The target was a RidA family protein with this sequence: MDRLNIASGGKWEDIVGYSRAVRAGNMIFVAGTTAYSDNGIVGINDPYTQAVYIFKKIESAINEAGGQLKDVVSTRMFVTDISNWEEVGKAHGEFFKDIKPVATMVEVSSLIDPGLLVEIEAIAVV

The starting design was a 64-residue minibinder: DRYDELIEYYEAQGYEVTFRDPDDTYVSLDHPNGREWALFVYNKKTDKLTVIVDTDDGVETYTI

Predicted structure:
Amino acid sequence: MDRLNIASGGKWEDIVGYSRAVRAGNMIFVAGTTAYSDNGIVGINDPYTQAVYIFKKIESAINEAGGQLKDVVSTRMFVTDISNWEEVGKAHGEFFKDIKPVATMVEVSSLIDPGLLVEIEAIAVV
Amino acid sequence: DRYDELIEYYEAQGYEVTFRDPDDTYVSLDHPNGREWALFVYNKKTDKLTVIVDTDDGVETYTI
């Protein structure tokens, strides 16, 4: 099975040993993605903006692995407050309303930084 | 509208619009260098427009 690891250049990727995305044959796995950036968190107190930024980053990772957003078959969304589901769901709909991947949204007790409201992983099949 | 001025500003810097949501809640622009992009996000709930620019020098954000 052909395999390609996509890196994002983050220092933790080499220390912890993980990839931004992995392509294995016709499948692309995108690691859990947050609104963290090198200048802090994008979309403070704004789960909609965090989700839109996250989906753009996921799309970029998929493109680098040779896929397209339309190839996404599954999304998993981890939120710190499930009452934000409408704002996160709105962002999801804007990216995926014509693609319609299977989707999961669940509440978790925390993400790696308290300012992060949403973390999303995705699977694509080309 | 306000997106038109922002789009023109970034197009003058070489960015190209790659997607504009039909409800005008976000606009995505890519730079032909393949590394930089800009994203405009309008949150109707808060009435805030966030501009996110991923450049070679880092990510810049501001709210209008």

The site lay mainly on the target's helices, where Tyr48, Thr49, Val52, Tyr53 and Phe95 formed a largely nonpolar patch bordered by charged residues, including Lys56, Glu87 and Glu94. Target loop residues between Ser37 and Asp46 extended the site. The binder covered this surface with a β-sheet and its connecting loops.

Every effect reported here rests on a model's assessment of a predicted interface, so structures and outcomes alike were computed, not measured. Each round was compared with the parent sequence, the best design up to that point.

Round 1 combined Tyr26→Phe + Leu39→Trp + Asn43→Ile. Binder Tyr26 had rested against target Val52, Glu94 and Phe95, and binder Leu39 against target Val52, Tyr53 and Lys56. Binder Asn43 had hydrogen-bonded to target Asp46 and touched Tyr48. Predicted affinity fell sharply, and no reliable binding arrangement emerged. Tryptophan may have been too bulky for the middle of the interface, and isoleucine cannot make asparagine's hydrogen bond, but neither replacement was tested alone.

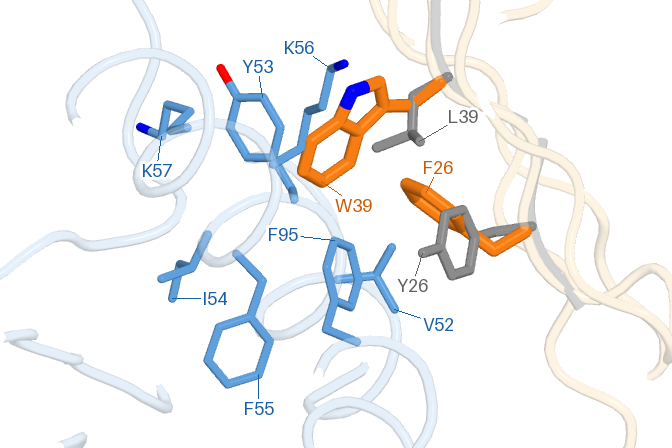
Tyr26→Phe and Leu39→Trp are laid onto the parent's pose, with old side chains gray, new ones orange and target residues, including Val52, Tyr53, Lys56 and Phe95, blue. Dashes in these pictures mark polar contacts in a single prediction; the description keeps to bonds found in a majority of the models.

Round 2 made Asp21→Leu in a binder loop, where the aspartate had touched the like-charged target Glu94. The replacement was expected to reduce affinity. The binder could not be placed with confidence, so contacts offered no explanation. Leucine removed a possible repulsion, but perhaps suited this charged border poorly.

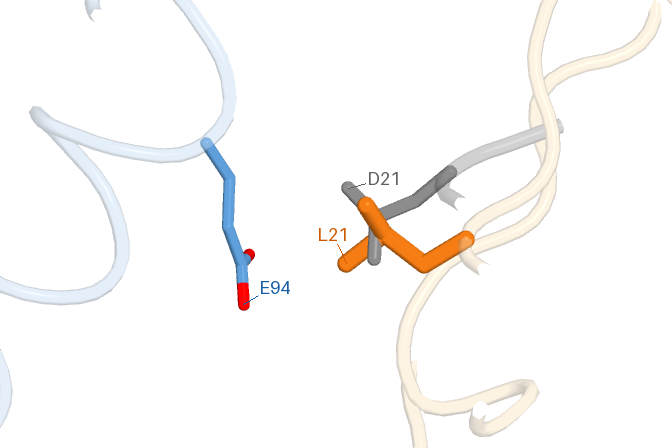
Asp21→Leu is shown beside target Glu94.

Round 3 introduced Tyr26→Phe + Ser28→Ala + Tyr42→Phe. In the binder's second strand, Tyr26 had contacted target Val52, Glu94 and Phe95, while Ser28 had hydrogen-bonded to target Lys56. Binder Tyr42 had only grazed target Tyr48. Predicted affinity held about level, and the parent sequence was retained. Phe26 preserved the ring's contacts, whereas Ala28 scarcely reached the lysine. Binder Asp23 gained a salt bridge to target Lys90, and packing against target Tyr48 passed from binder Asn43 to Thr25. The serine's hydrogen bond appeared dispensable in this combination.

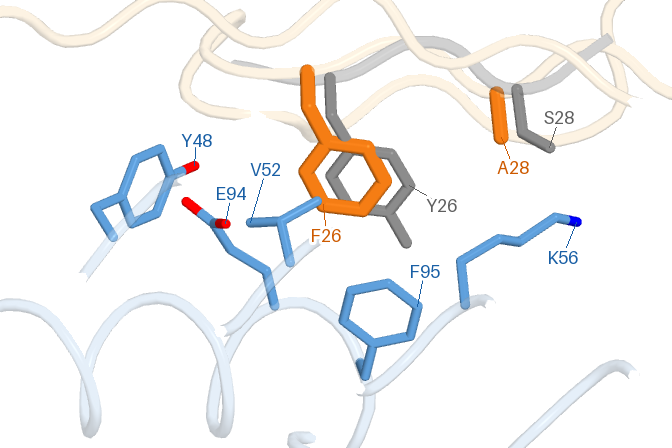
Tyr26→Phe and Ser28→Ala appear with target Tyr48, Val52, Lys56, Glu94 and Phe95.

Round 4 tested Val59→Tyr in the binder's fifth strand. The valine had lain against target Ser37, with backbone hydrogen bonds to Asp38 and Asn39. Predicted affinity fell, and the binder's position became uncertain. A large ring may have disturbed the close approach to this target loop.

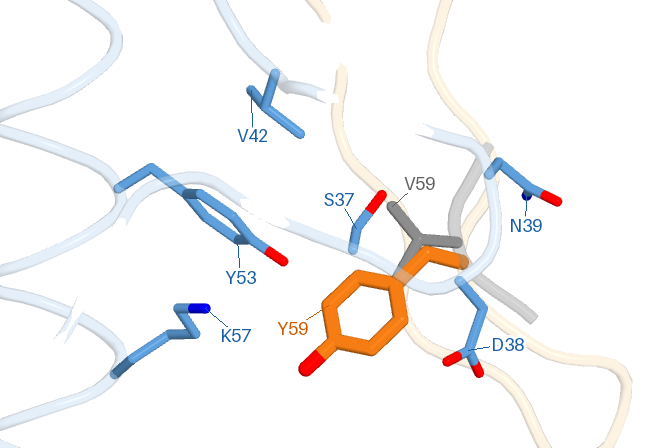
Val59→Tyr is drawn with target residues including Ser37, Asp38, Asn39 and Tyr53.

Round 5 took Tyr26→Phe alone, changing the ring that met target Val52, Glu94 and Phe95. Predicted affinity was essentially unchanged, and the replacement was not kept. Phenylalanine met the same residues, while binder Asp23 paired with target Lys90 and binder Thr25 settled against target Tyr48. Here the ring seemed to matter more than its hydroxyl.

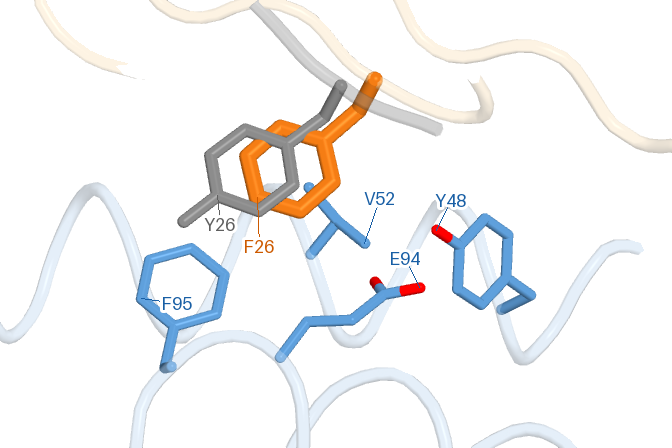
Tyr26→Phe is shown among target Tyr48, Val52, Glu94 and Phe95.

Round 6 isolated Tyr42→Phe, at a third-strand position in marginal contact with target Tyr48. It was expected to leave affinity much the same, so the parent sequence stood. The new ring was equally peripheral, which probably explained the indifference.

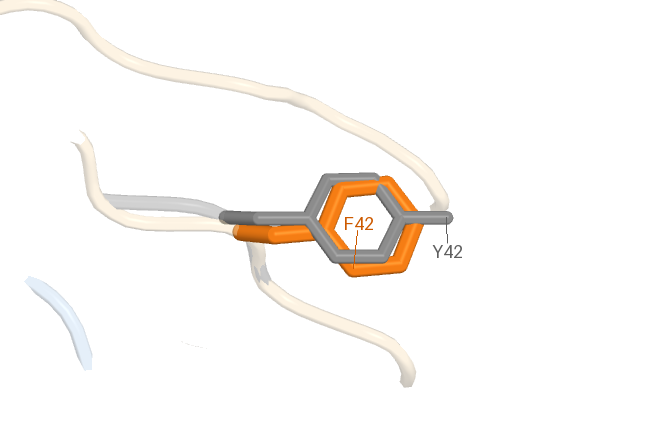
Tyr42→Phe is shown with no target residue near enough to draw.

Round 7 joined Asp21→Lys + Tyr26→Glu + Val59→Ala. The aspartate had adjoined target Glu94, the tyrosine had covered target Val52, Glu94 and Phe95, and the valine had met the target loop at Ser37 to Asn39. Together they were expected to reduce affinity, and no dependable complex was obtained. Lysine might have complemented Glu94, but glutamate put a negative charge on a partly nonpolar, partly acidic surface, and alanine offered less packing. These effects could not be separated.

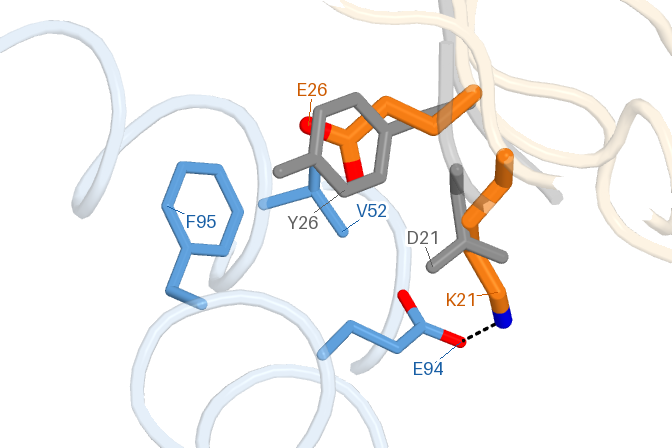
Tyr26→Glu and Asp21→Lys appear with target Val52, Glu94 and Phe95.

Round 8 comprised Ser28→Thr + Leu39→Ser + Lys45→Gln. Binder Ser28 had bonded to target Lys56, binder Leu39 had fitted against target Val52, Tyr53 and Lys56, and binder Lys45 had formed a salt bridge with target Glu87. Predicted affinity fell, leaving the new contacts undefined. Removing both a central hydrophobic side chain and a charge pair was a plausible cause, although the threonine could also have contributed.

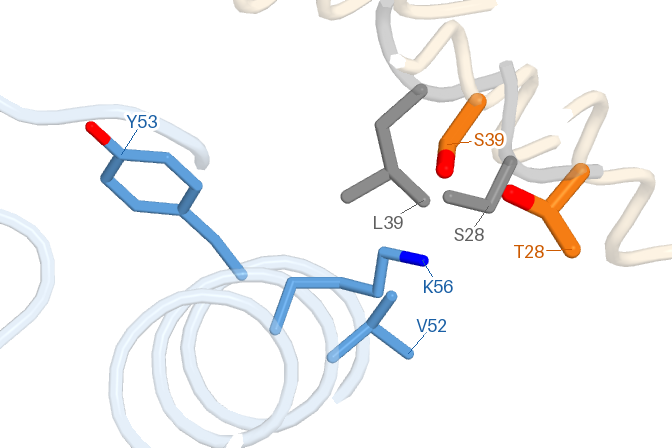
Leu39→Ser and Ser28→Thr are drawn with target Val52, Tyr53 and Lys56.

Round 9 made Phe19→Lys in the binder's first strand, where phenylalanine had made no consistent contact with the target. Predicted affinity rose sharply, and this variant became the parent sequence. Lys19 hydrogen-bonded to the backbone of target Glu94. Binder Asp21 exchanged its like-charge encounter with that glutamate for a salt bridge to target Lys97, although binder Asp24 now lay against the glutamate. Binder Thr25 lost a hydrogen bond to target Glu94, and binder Asn43 its packing on target Tyr48. The long, positive side chain probably helped anchor an acidic part of the binder at this end of the site.

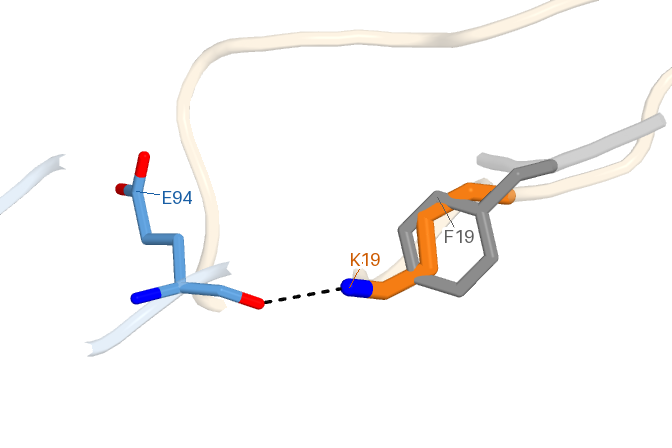
Phe19→Lys is shown beside target Glu94.

Round 10 combined Lys19→Tyr + Asp24→Gln + Val59→His. The lysine had bonded to the backbone of target Glu94, the aspartate had touched that residue while pairing with target Lys97, and the valine had met target Ser37 and Asp38. A large fall in predicted affinity followed, with no trustworthy placement of the binder. Loss of the lysine's bond, loss of the salt bridge or crowding at position 59 could each have played a part.

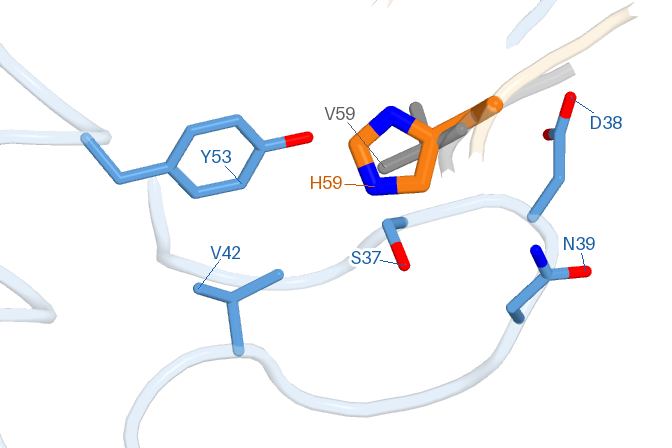
Val59→His appears with target Ser37, Asp38, Asn39, Val42 and Tyr53.

Round 11 applied Tyr26→Phe to the Lys19 parent sequence, whose tyrosine still lay on target Val52, Glu94 and Phe95. This time the replacement was expected to reduce affinity greatly. The ring's contacts survived, and binder Lys19 gained contact with target Phe95. However, binder Asp21 lost its salt bridge to target Lys97 and took the place of binder Asp24 beside target Glu94. The ring's own contacts did not explain the result; the loop rearrangement may have been responsible.

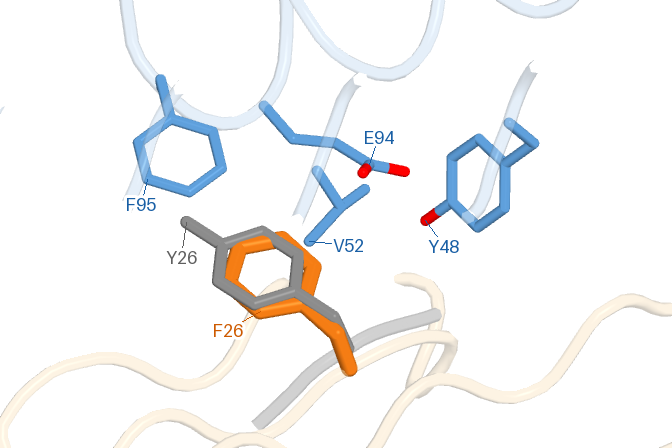
Tyr26→Phe is drawn with target Tyr48, Val52, Glu94 and Phe95.

Round 12 tested Ser28→Thr, altering the binder's hydrogen-bond partner for target Lys56. Predicted affinity fell steeply. Threonine touched the lysine without bonding to it. Binder Asp21 again left target Lys97 for Glu94, although binder Thr25 regained its hydrogen bond to that glutamate. Because alanine had been tolerated in round 3, the added methyl group or the loop shift seemed a likelier cause than the missing bond alone, though the parent sequences differed.

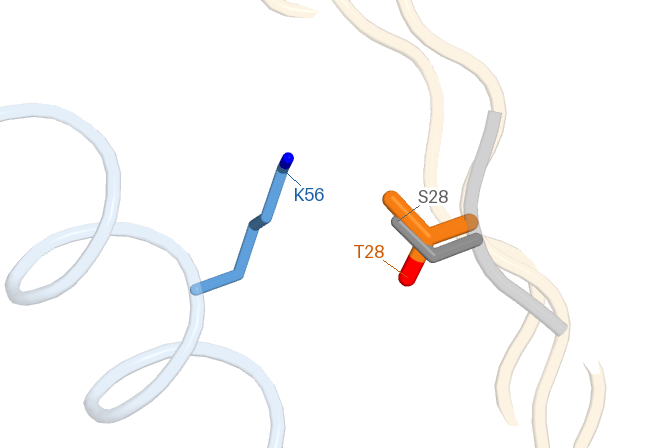
Ser28→Thr is shown beside target Lys56.

Round 13 made Asp24→Asn in the binder loop, where the aspartate had lain against target Glu94 and paired with Lys97. The change was expected to reduce affinity markedly. Asparagine held no lasting target contact, binder Asp21 also lost its bridge to target Lys97, and binder Thr25 traded a backbone hydrogen bond to target Glu94 for a side-chain one. The attraction to Lys97 apparently outweighed the cost of a nearby like charge.

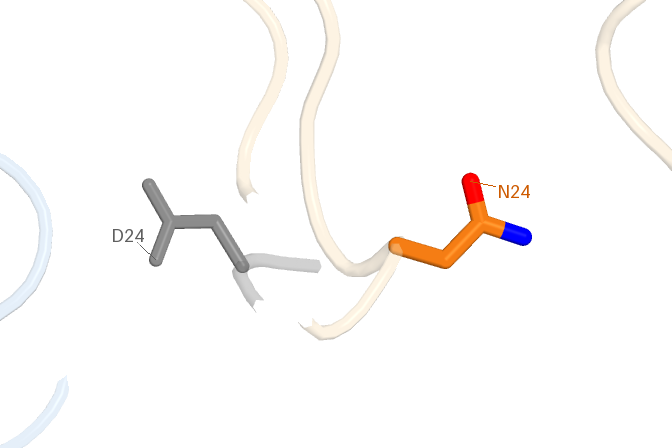
Asp24→Asn is shown with the old binder laid onto the new pose and no target residue close enough to draw.

Round 14 introduced Thr61→Glu in the fifth strand, where threonine had only brushed target Val42. Predicted affinity fell by a wide margin. Glutamate packed against that valine and hydrogen-bonded to the backbone of target Gly43, but binder Asp21 once more exchanged target Lys97 for Glu94. The local gains did not account for the outcome; accommodating them may have shifted the binder unfavorably elsewhere.

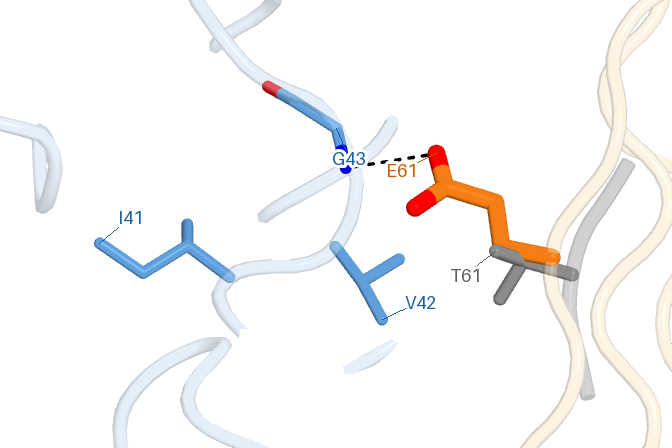
Thr61→Glu appears with target Ile41, Val42 and Gly43.

Round 15 brought together Trp37→Phe + Lys44→Glu + Ile64→Val. The third-strand tryptophan had lain across target Tyr53, Lys56 and Lys57, while the other two residues, both in loops, had lacked stable target contacts. The combination was expected to enhance affinity, and all three replacements entered the parent sequence. Phe37 retained contact with target Tyr53 and Lys56, Glu44 formed a salt bridge with target Lys90, and Val64 remained unengaged. Binder Asp54 also gained packing and a hydrogen bond with target Tyr53. The charge reversal and the smaller ring were both plausible contributors, but neither was isolated.

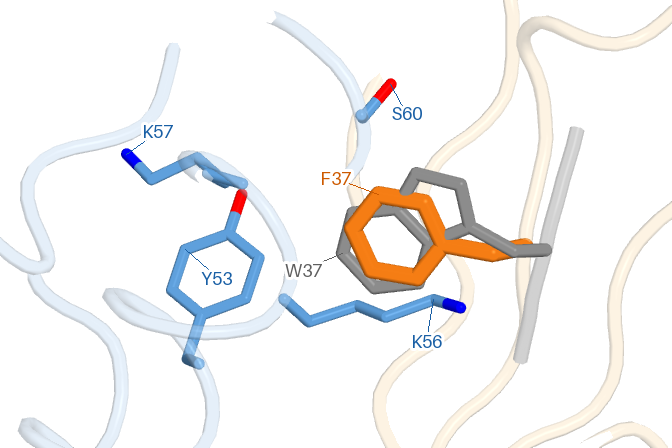
Trp37→Phe is drawn with target Tyr53, Lys56, Lys57 and Ser60.

Round 16 made Tyr26→Phe in this parent sequence, again at the contact with target Val52, Glu94 and Phe95. Predicted affinity barely moved, and tyrosine was retained. Phenylalanine kept the same partners, with no changes elsewhere. This supported the inference that the loss in round 11 had involved the surrounding loop more than ring packing.

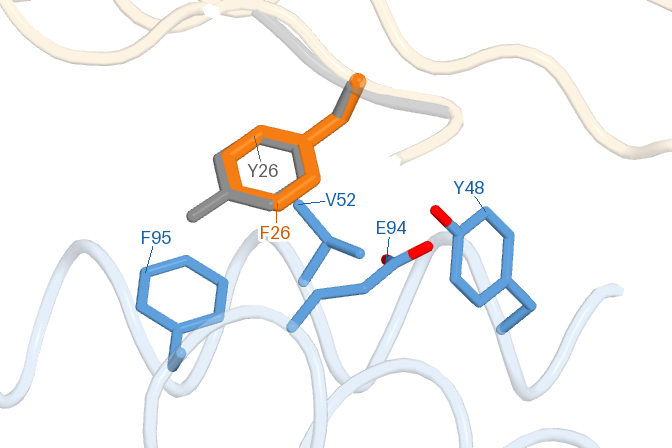
Tyr26→Phe appears among target Tyr48, Val52, Glu94 and Phe95.

Round 17 tested Thr61→Ser, where the threonine now rested on target Val42. Little change in affinity was predicted, and the replacement was not carried forward. Serine maintained the contact, suggesting that the methyl group added little.

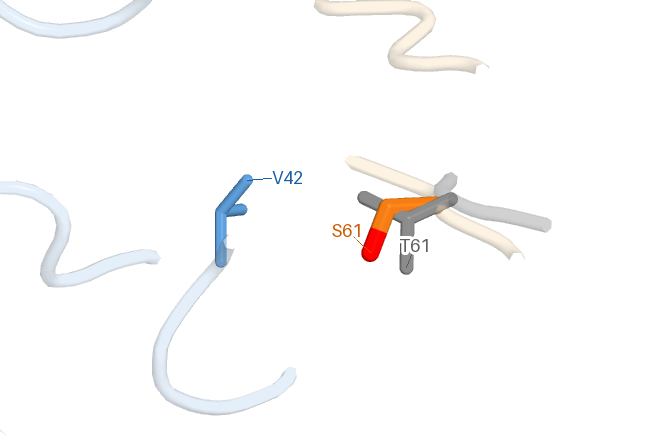
Thr61→Ser is shown beside target Val42.

The best design overall came from round 15 and carried Phe19→Lys + Trp37→Phe + Lys44→Glu + Ile64→Val. Its interface was modelled with confidence, and its predicted affinity was far above that of the starting design.

Its sequence was: DRYDELIEYYEAQGYEVTKRDPDDTYVSLDHPNGREFALFVYNEKTDKLTVIVDTDDGVETYTV

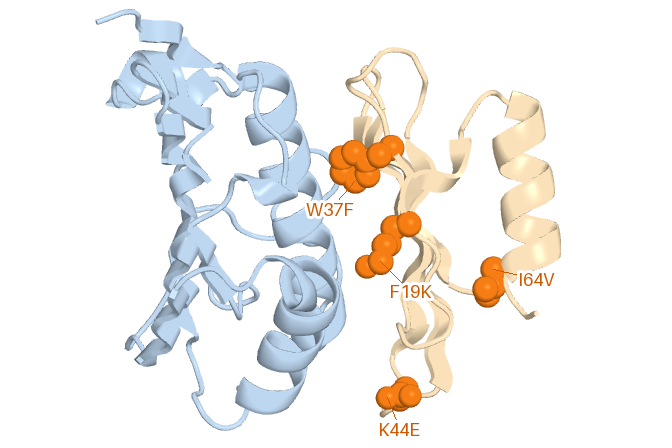
The whole final complex is shown with the target pale blue, the binder pale orange and the side chains that differ from the start as orange spheres.

For this target, the predictions favored a hydrophobic sheet face, with binder Leu39, Val41 and Ile52 covering the patch around target Tyr48, Val52 and Tyr53, flanked by aromatic rings at binder positions 26 and 37. Tyrosine was the safer choice at 26, since phenylalanine matched it in only two of three parent sequences. Compact side chains suited the binder's close approaches: serine at 28, valine at 59, and threonine or serine at 61.

Around that core, the predictions favored complementary polar groups. The clearest single gain came from binder Lys19 reaching the backbone of target Glu94. In the best design, binder Asp24, Asp30 and Glu44 paired with target Lys97, Lys56 and Lys90, respectively, and binder Lys45 with target Glu87. The predictions argued against leucine at binder position 21, asparagine at 24, threonine at 28, tyrosine at 59 and glutamate at 61. Glutamate at 26 and tryptophan or serine at 39 also looked unfavorable, though only in combinations. A new local contact did not ensure higher predicted affinity when charge pairing elsewhere was lost.